# Mutating a nanobody against PTS Man IIA

The target is PTS Man IIA from Lactobacillus, possibly a single domain of it.

Target sequence: MYNIVIASHGPFAEAMKNSVKLFFPDERKITTVSIGEKGLTSFQTDLDKIFNSIEGQSTLFLVDLSYGTPFNEIAKRIFLVKNDSDIIAGANMPTLIEAINMRNQGYSLQEVIPRLMNISKLQTYSEKLKKIQNNPEDE

Starting nanobody (both chains are numbered sequentially): EVQLVESGGGLVQAGESLRLSCAASGSTFGIFIMGWYRQPPGKQREGVAAIIVNGVVFYAESVKGRFAISKANAKNTVYLQMNSLRPEDTAVYYCKVHRRARSYWGQGTQVTVSS

Folding the sequences together gives this model.
């Protein structure tokens, strides 16, 4: 069972966690961390505490932006630990909901990542209708 | 699976330089960070340097200013330029990459720095 950590610029991470409580009111092992007005050093301190608490446990990191400060600081720390971890950038509510669902079904992190990459894609409504009409099982 | 091939280790005198290289092959799409660990005699492995796919680099404090990490994206190869080597840099150096929630390790290459 993997941990979920949401990291963002500003309050986006906490808002995602709070919103997902409507679907999963008792869900645990979801942690948030944000870089904001307190700056980089405060963010790094908070992130170090999180990495200490998840030592030896598989962890999925959901971040707002590729190559932003949350992404870079997490990638460095993943390199330095002995657990299985990965980062999804551009994370959204469908990504978080599915990550929780698959965790509750007992899937490993390695099994989850490919499925999350598919569900996180943006699509127009017309493109979605075309896929349903032509090949609804195609991923 | 990712396969890692390290090269460039050897015996050198203090103050000299070495350049390590590590070529990644196999299923390399999705590697987002590459770098180097070392294991000194009788000690645990420790991180030395890492480079994120976007070019951001990190160094252990003990090697800052002496070591430089770089990559050649077209070859999936990472390099560690080790300058001003000291006897305490003596260790087995391991290449490490991280891809899709997994870490992959090279076999290691010995670096020995004599006085």
């Amino acid at each position: 069972m993997y941990n979920i950590v949401i990291a963002s610029h500003g309050p986006f991470a906490e808002a995602m966690k709070n919103s997902v409580k409507l679907f999963f009111p008792d869900e645990r092992k979801i942690t948030t961390v944000s870089i904001g007005e307190k700056g980089l050093t405060s963010f790094q301190t908070d992130l170090d505490k999180i990495f200490n608490s998840i030592e030896g446990q598989s962890t999925l990191f959901l971040v707002d932006l590729s190559y932003g400060t949350p992404f870079n600081e997490i990638a460095k720390r993943i390199f330095l630990v002995k657990n299985d971890s990965d980062i999804i950038a551009g994370a959204n509510m469908p990504t978080l909901i599915e990550a929780i669902n698959m965790r509750n079904q007992g899937y490993s992190l390695q099994e989850v990542i490919p499925r999350l990459m598919n569900i996180s894609k943006l699509q127009t409504y017309s493109e979605k209708l075309k896929k349903i009409q032509n090949n609804p099982e195609d991923e | 699976e990712v396969q890692l091939v390290e090269s460039g280790g050897g015996l050198v005198q203090a103050g000299e330089s070495l350049r390590l290289s590590c070529a990644a092959s196999g299923s390399t799409f999705g590697i987002f960070i590459m770098g180097w660990y070392r294991q000194p005699p009788g000690k645990q492995r420790e991180g030395v340097a890492a480079i994120i796919v976007n070019g951001v680099v990190f160094y252990a404090e003990s090697v800052k200013g002496r070591f430089a990490i770089s990559k050649a994206n077209a070859k999936n190869t990472v390099y560690l330029q080790m300058n001003s080597l000291r006897p305490e840099d003596t260790a087995v150096y391991y290449c490490k990459v991280h891809r899709r929630a997994r870490s992959y390790w090279g076999q290691g290459t010995q670096v020995t720095v004599s006085s």

Every structure and binding effect described here is computed, not measured.

## G35->A and F58->M

After G35->A and F58->M, predicted affinity is much lower. In the starting design, binder G35 in CDR1 grazes target F79, and binder F58 in CDR2 rests against target K76. The candidate cannot be placed reliably on the target, and the pairing hides which mutation is responsible. The starting design remains the running best.

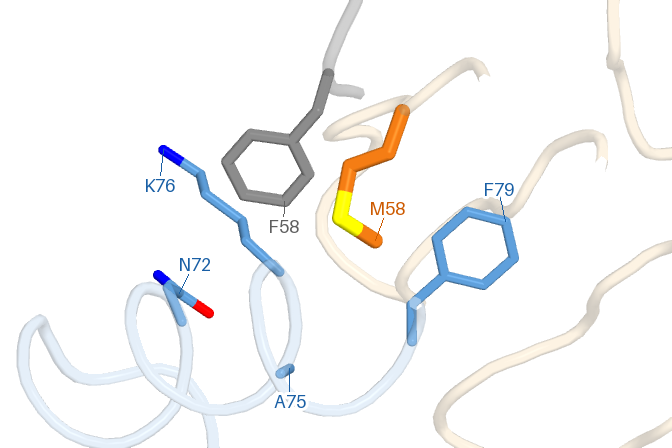
F58->M near target N72, A75, K76 and F79, with the old side chain gray, the new one orange and target residues blue. Throughout, dashed lines are the polar contacts of just the one model drawn; some don't hold up in repeat predictions, and the text doesn't count them.

## V56->G and H98->F

For the V56->G and H98->F variant, predicted affinity declines, and the binding mode becomes uncertain. V56 in CDR2 originally brushes target N72, while H98 in CDR3 lies against target I78 and hydrogen-bonds to the backbone of target S85. Glycine removes a side chain, and phenylalanine has no polar atoms in its ring. Either could matter, and neither is kept.

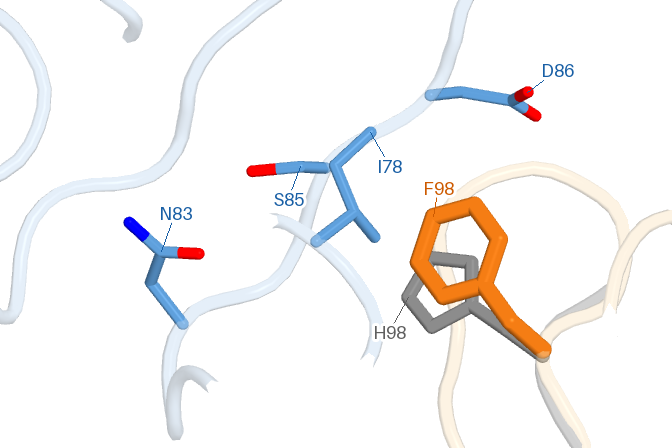
H98->F, laid onto the earlier design's pose, near target I78, N83, S85 and D86.

## I33->V and I52->L

The predicted effect of I33->V and I52->L is stronger binding. Both positions stay hydrophobic and keep their partners: target F79 for V33 in CDR1, and target N72 and A75 for L52 in CDR2.

Around them, binder F32 reaches target I87, binder V53 meets target F71, and binder N54 trades contact with target Y67 for a hydrogen bond to target N72. The pair may let the loops settle more closely, and this candidate becomes the running best.

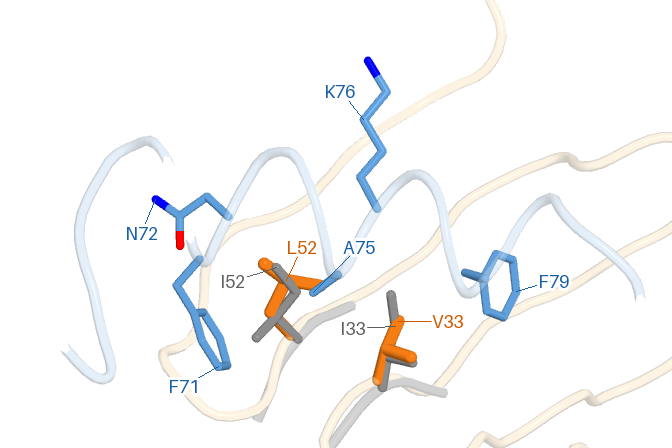
I52->L and I33->V near target F71, N72, A75, K76 and F79.

## V56->I

Scoring V56->I gives a predicted loss. Both side chains touch target N72, but binder V53 leaves target F71 and joins binder N54 against target Y67, while binder F58 gains target L80. The extra carbon may nudge CDR2 into a less favorable position. Valine stays.

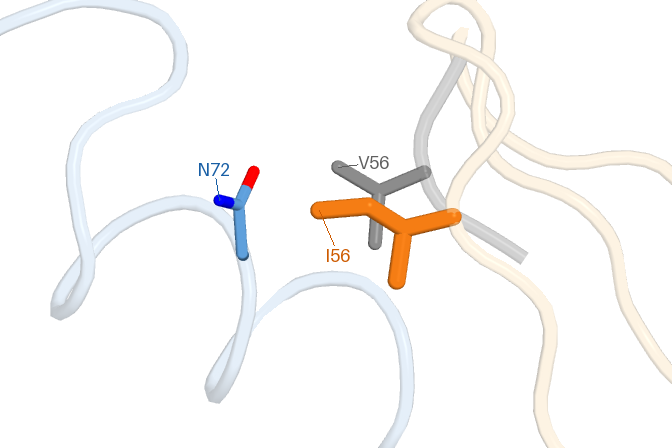
V56->I beside target N72.

## F32->L and A50->Y

With F32->L and A50->Y, the binder is predicted to hold the target far less avidly, and no dependable complex emerges. In the running best, F32 in CDR1 spans target A75, I78 and I87, and A50 in CDR2 sits against target F79. Leucine may underfill the first site, or tyrosine may crowd the second. Both are dropped.

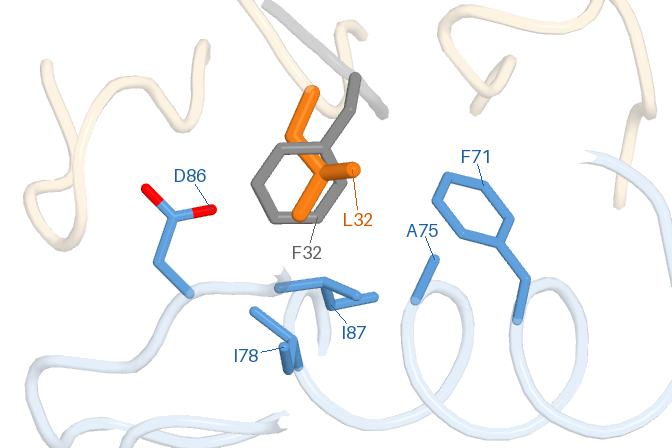
F32->L near target F71, A75, I78, D86 and I87.

## G35->L and F58->A

After G35->L and F58->A, computed affinity falls sharply and the binder's placement is unresolved. Leucine adds bulk where glycine skims target F79, and alanine removes the ring that lies against target K76. Their effects cannot be separated, and the running best is unchanged.

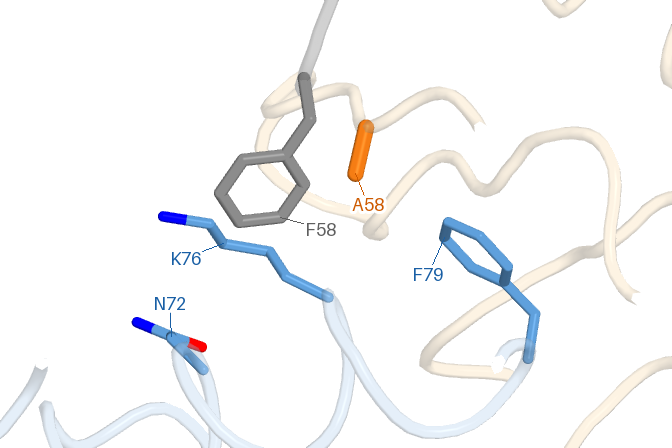
F58->A near target N72, K76 and F79.

## G35->F and R100->N

For the G35->F and R100->N variant, predicted affinity declines steeply, with no trustworthy docked structure. R100 in CDR3 hydrogen-bonds to target D86 through its own backbone, which asparagine could in principle also do. A ring at binder position 35 may collide with target F79, but neither mutation is isolated here. Neither carries forward.

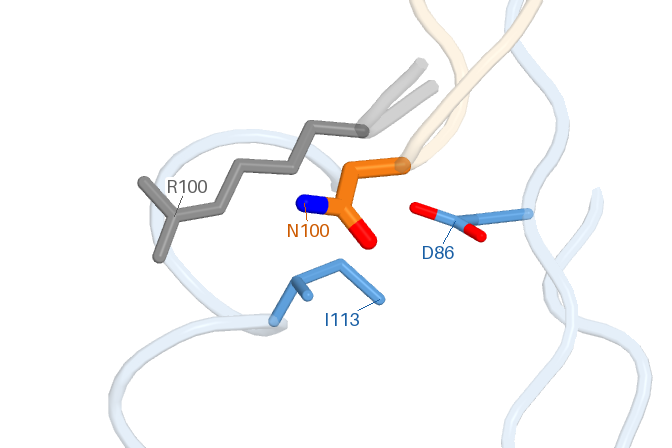
R100->N, laid onto the earlier design's pose, near target D86 and I113.

## F32->N and F58->Y

The expected effect of F32->N and F58->Y is much weaker binding. Asparagine puts a small polar group where a ring covers target A75, I78 and I87, while tyrosine adds a hydroxyl near target K76. The first is the harsher chemical change, but without a reliable pose, blaming it is a guess. Both phenylalanines stay.

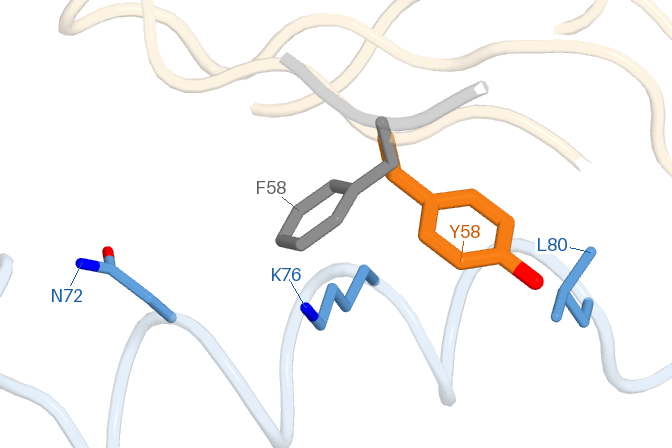
F58->Y near target N72, K76 and L80.

## R100->G

Scoring R100->G gives a large predicted loss, and the complex is no longer well defined. The original hydrogen bond to target D86 uses the binder's backbone, so the contacts alone do not explain this. Arginine may help shape the loop or complement the nearby negative charge. It is retained.

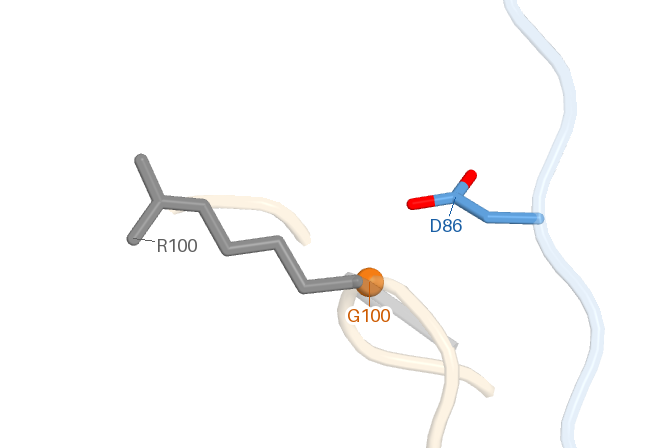
R100->G beside target D86.

## F32->I and R100->E

With F32->I and R100->E, the binder is expected to bind far less avidly, and its position is uncertain. Isoleucine replaces the flat ring over target A75, I78 and I87 with a branched chain, and glutamate brings negative charge near target D86. Either could hurt, and both are discarded.

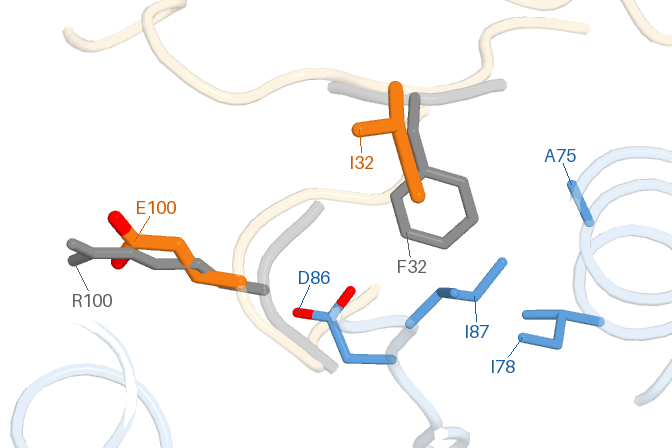
F32->I and R100->E near target A75, I78, D86 and I87.

## F29->S and H98->N

After F29->S and H98->N, predicted affinity is higher. Binder position 29 in CDR1 makes no lasting contact with the target as either residue. N98 loses histidine's hydrogen bond to target S85 and only grazes target I78 and F79, while binder F32 loses target A75. These thinner contacts do not explain the gain. Both mutations enter the running best.

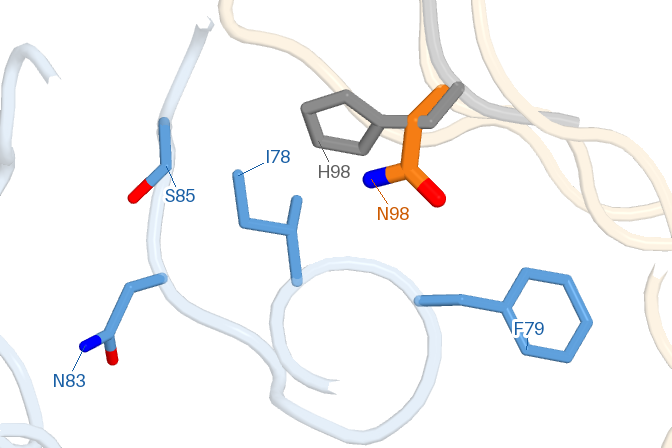
H98->N near target I78, F79, N83 and S85.

## F32->V

For the F32->V variant, computed affinity declines greatly, and no convincing pose remains. In the running best, the ring covers target I78, D86 and I87, a span valine is probably too short to bridge. This lone mutation supports a need for a broad side chain here, consistent with the paired leucine, asparagine and isoleucine candidates. F32 stays.

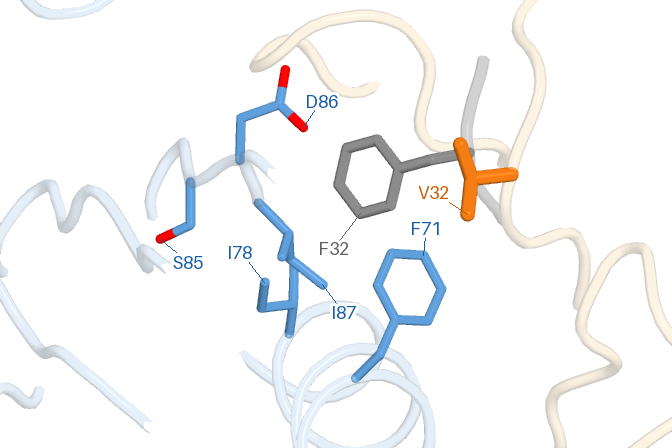
F32->V near target F71, I78, S85, D86 and I87.

## R99->G

The predicted effect of R99->G is much stronger binding. This CDR3 arginine has no persistent target contact, and glycine only brushes target D86. However, binder F32 regains target A75, and binder A101 reaches target Q110. Glycine's small size and backbone freedom may let the loop seat better. This candidate becomes the running best.

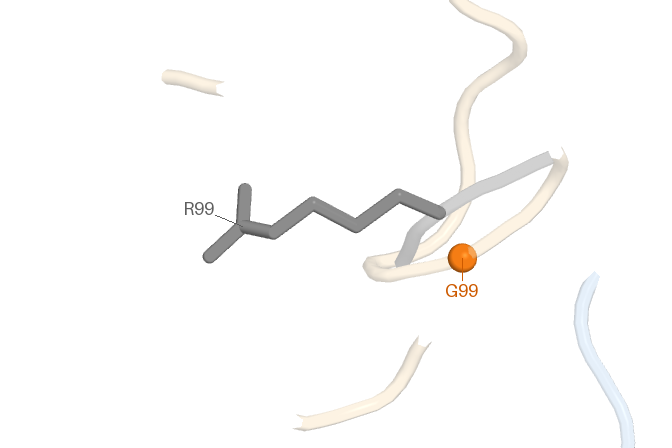
R99->G, with no target residue close enough to be drawn.

## V57->P

Scoring V57->P gives a roughly neutral prediction. Neither residue at this CDR2 position engages the target consistently, and the loop apparently tolerates proline's rigidity. The running best keeps valine.

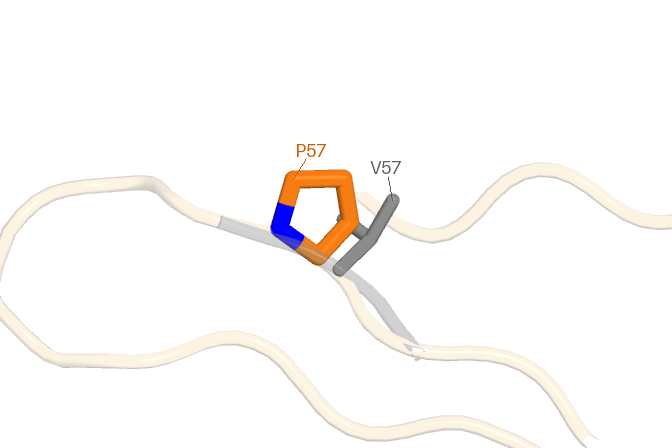
V57->P, with no target residue near enough to show.

## G35->A

With G35->A alone, the binder is expected to bind far less avidly, and it again lacks a reliable placement. Even a methyl group seems too much beside target F79. That could account for the earlier alanine, leucine and phenylalanine candidates at this position, leaving the effects of their partner mutations unknown. Glycine stays.

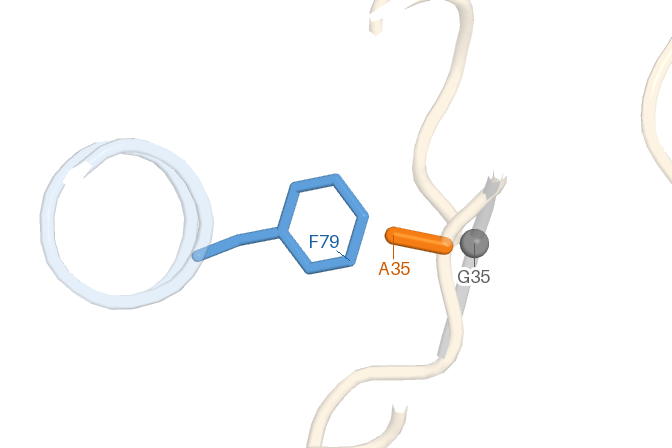
G35->A, laid onto the earlier design's pose, beside target F79.

## N98->H

After N98->H, predicted affinity is lower. Both residues lie against target I78, and histidine restores the hydrogen bond to the backbone of target S85. Meanwhile, binder V56 loses target N72 and binder N54 gains target Y67.

An added hydrogen bond therefore need not improve a design. The smaller asparagine may simply fit better, which also agrees with the earlier phenylalanine candidate, and it is retained.

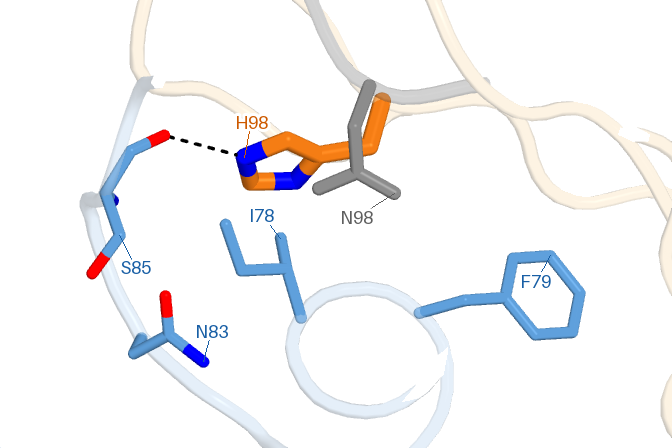
N98->H near target I78, F79, N83 and S85.

## G99->Y

For the G99->Y variant, predicted affinity drops sharply. Tyrosine gives up the light touch on target D86 and finds no stable partner. In CDR2, binder V53 leaves target F71, binder V56 and F58 leave target N72, and binder V53 and N54 move against target Y67. As with arginine, bulk here may disturb how the whole binder sits. G99 stays.

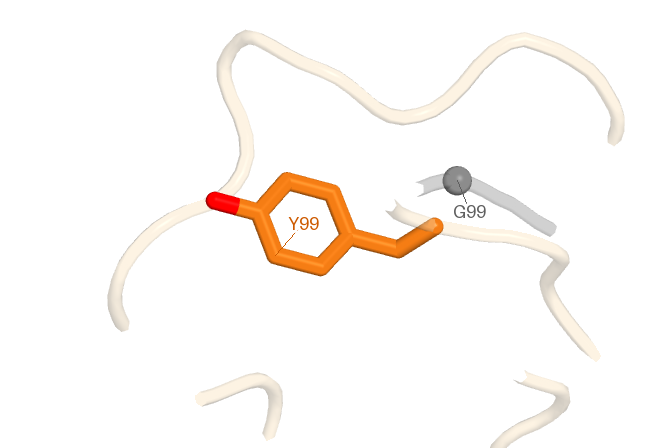
G99->Y, with no target residue within drawing range.

## N54->L and R102->Y

The computed effect of N54->L and R102->Y is much weaker binding. Leucine cannot make asparagine's hydrogen bond to target N72 and rests on target Y67 instead. In CDR3, Y102 keeps arginine's contact with target Q110, and the backbone of binder S103 gains a hydrogen bond to target D84.

Binder V53 again swaps target F71 for Y67, and binder V56 loses target N72. This CDR2 shift may be costly, though neither mutation can be singled out. Both are dropped.

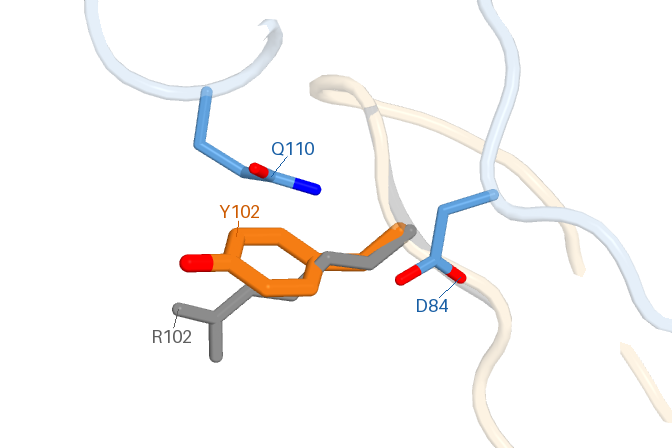
R102->Y near target D84 and Q110.

## The resulting design

The best design overall carries F29->S, I33->V, I52->L, H98->N and R99->G. It is predicted to bind far better than the start, with a confidently modelled interface.

Final sequence: EVQLVESGGGLVQAGESLRLSCAASGSTSGIFVMGWYRQPPGKQREGVAAILVNGVVFYAESVKGRFAISKANAKNTVYLQMNSLRPEDTAVYYCKVNGRARSYWGQGTQVTVSS

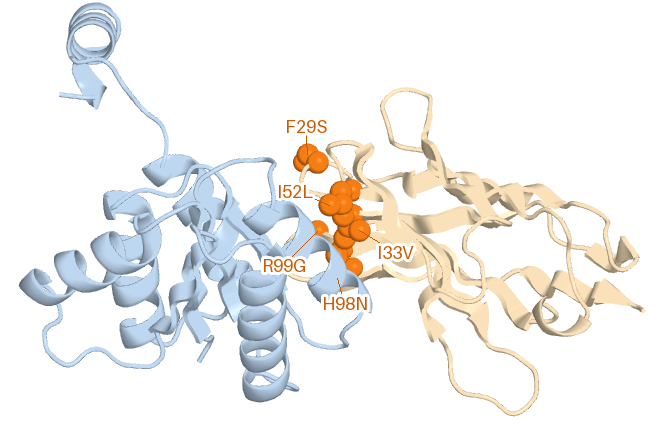
The final complex, with the target pale blue, the binder pale orange and side chains that differ from the start as orange spheres.

## What the target wants from a binder

The predictions favor close packing around target F79, supplied by binder V33, Y37, A50 and K96, with glycine at 35 leaving room. Binder Y37 and K96 also hydrogen-bond to the target backbone there. The patch around target A75, I78 and I87 favors the broad hydrophobic ring of binder F32.

In CDR2, the favored arrangement puts hydrophobic L52 and V53 against target F71, polar N54 and compact V56 against target N72, and F58 against target N72 and K76. Shifts toward target Y67 repeatedly accompany weaker predicted binding.

In CDR3, the predictions favor asparagine at 98, glycine at 99 and arginine at 100. The backbones of binder R100 and A101 hydrogen-bond to target D86, while binder A101 and R102 extend the interface to target Q110.

The predictions argue against any side chain at binder position 35, bulk at 98 or 99, a smaller residue at 32, isoleucine at 56 and glycine at 100.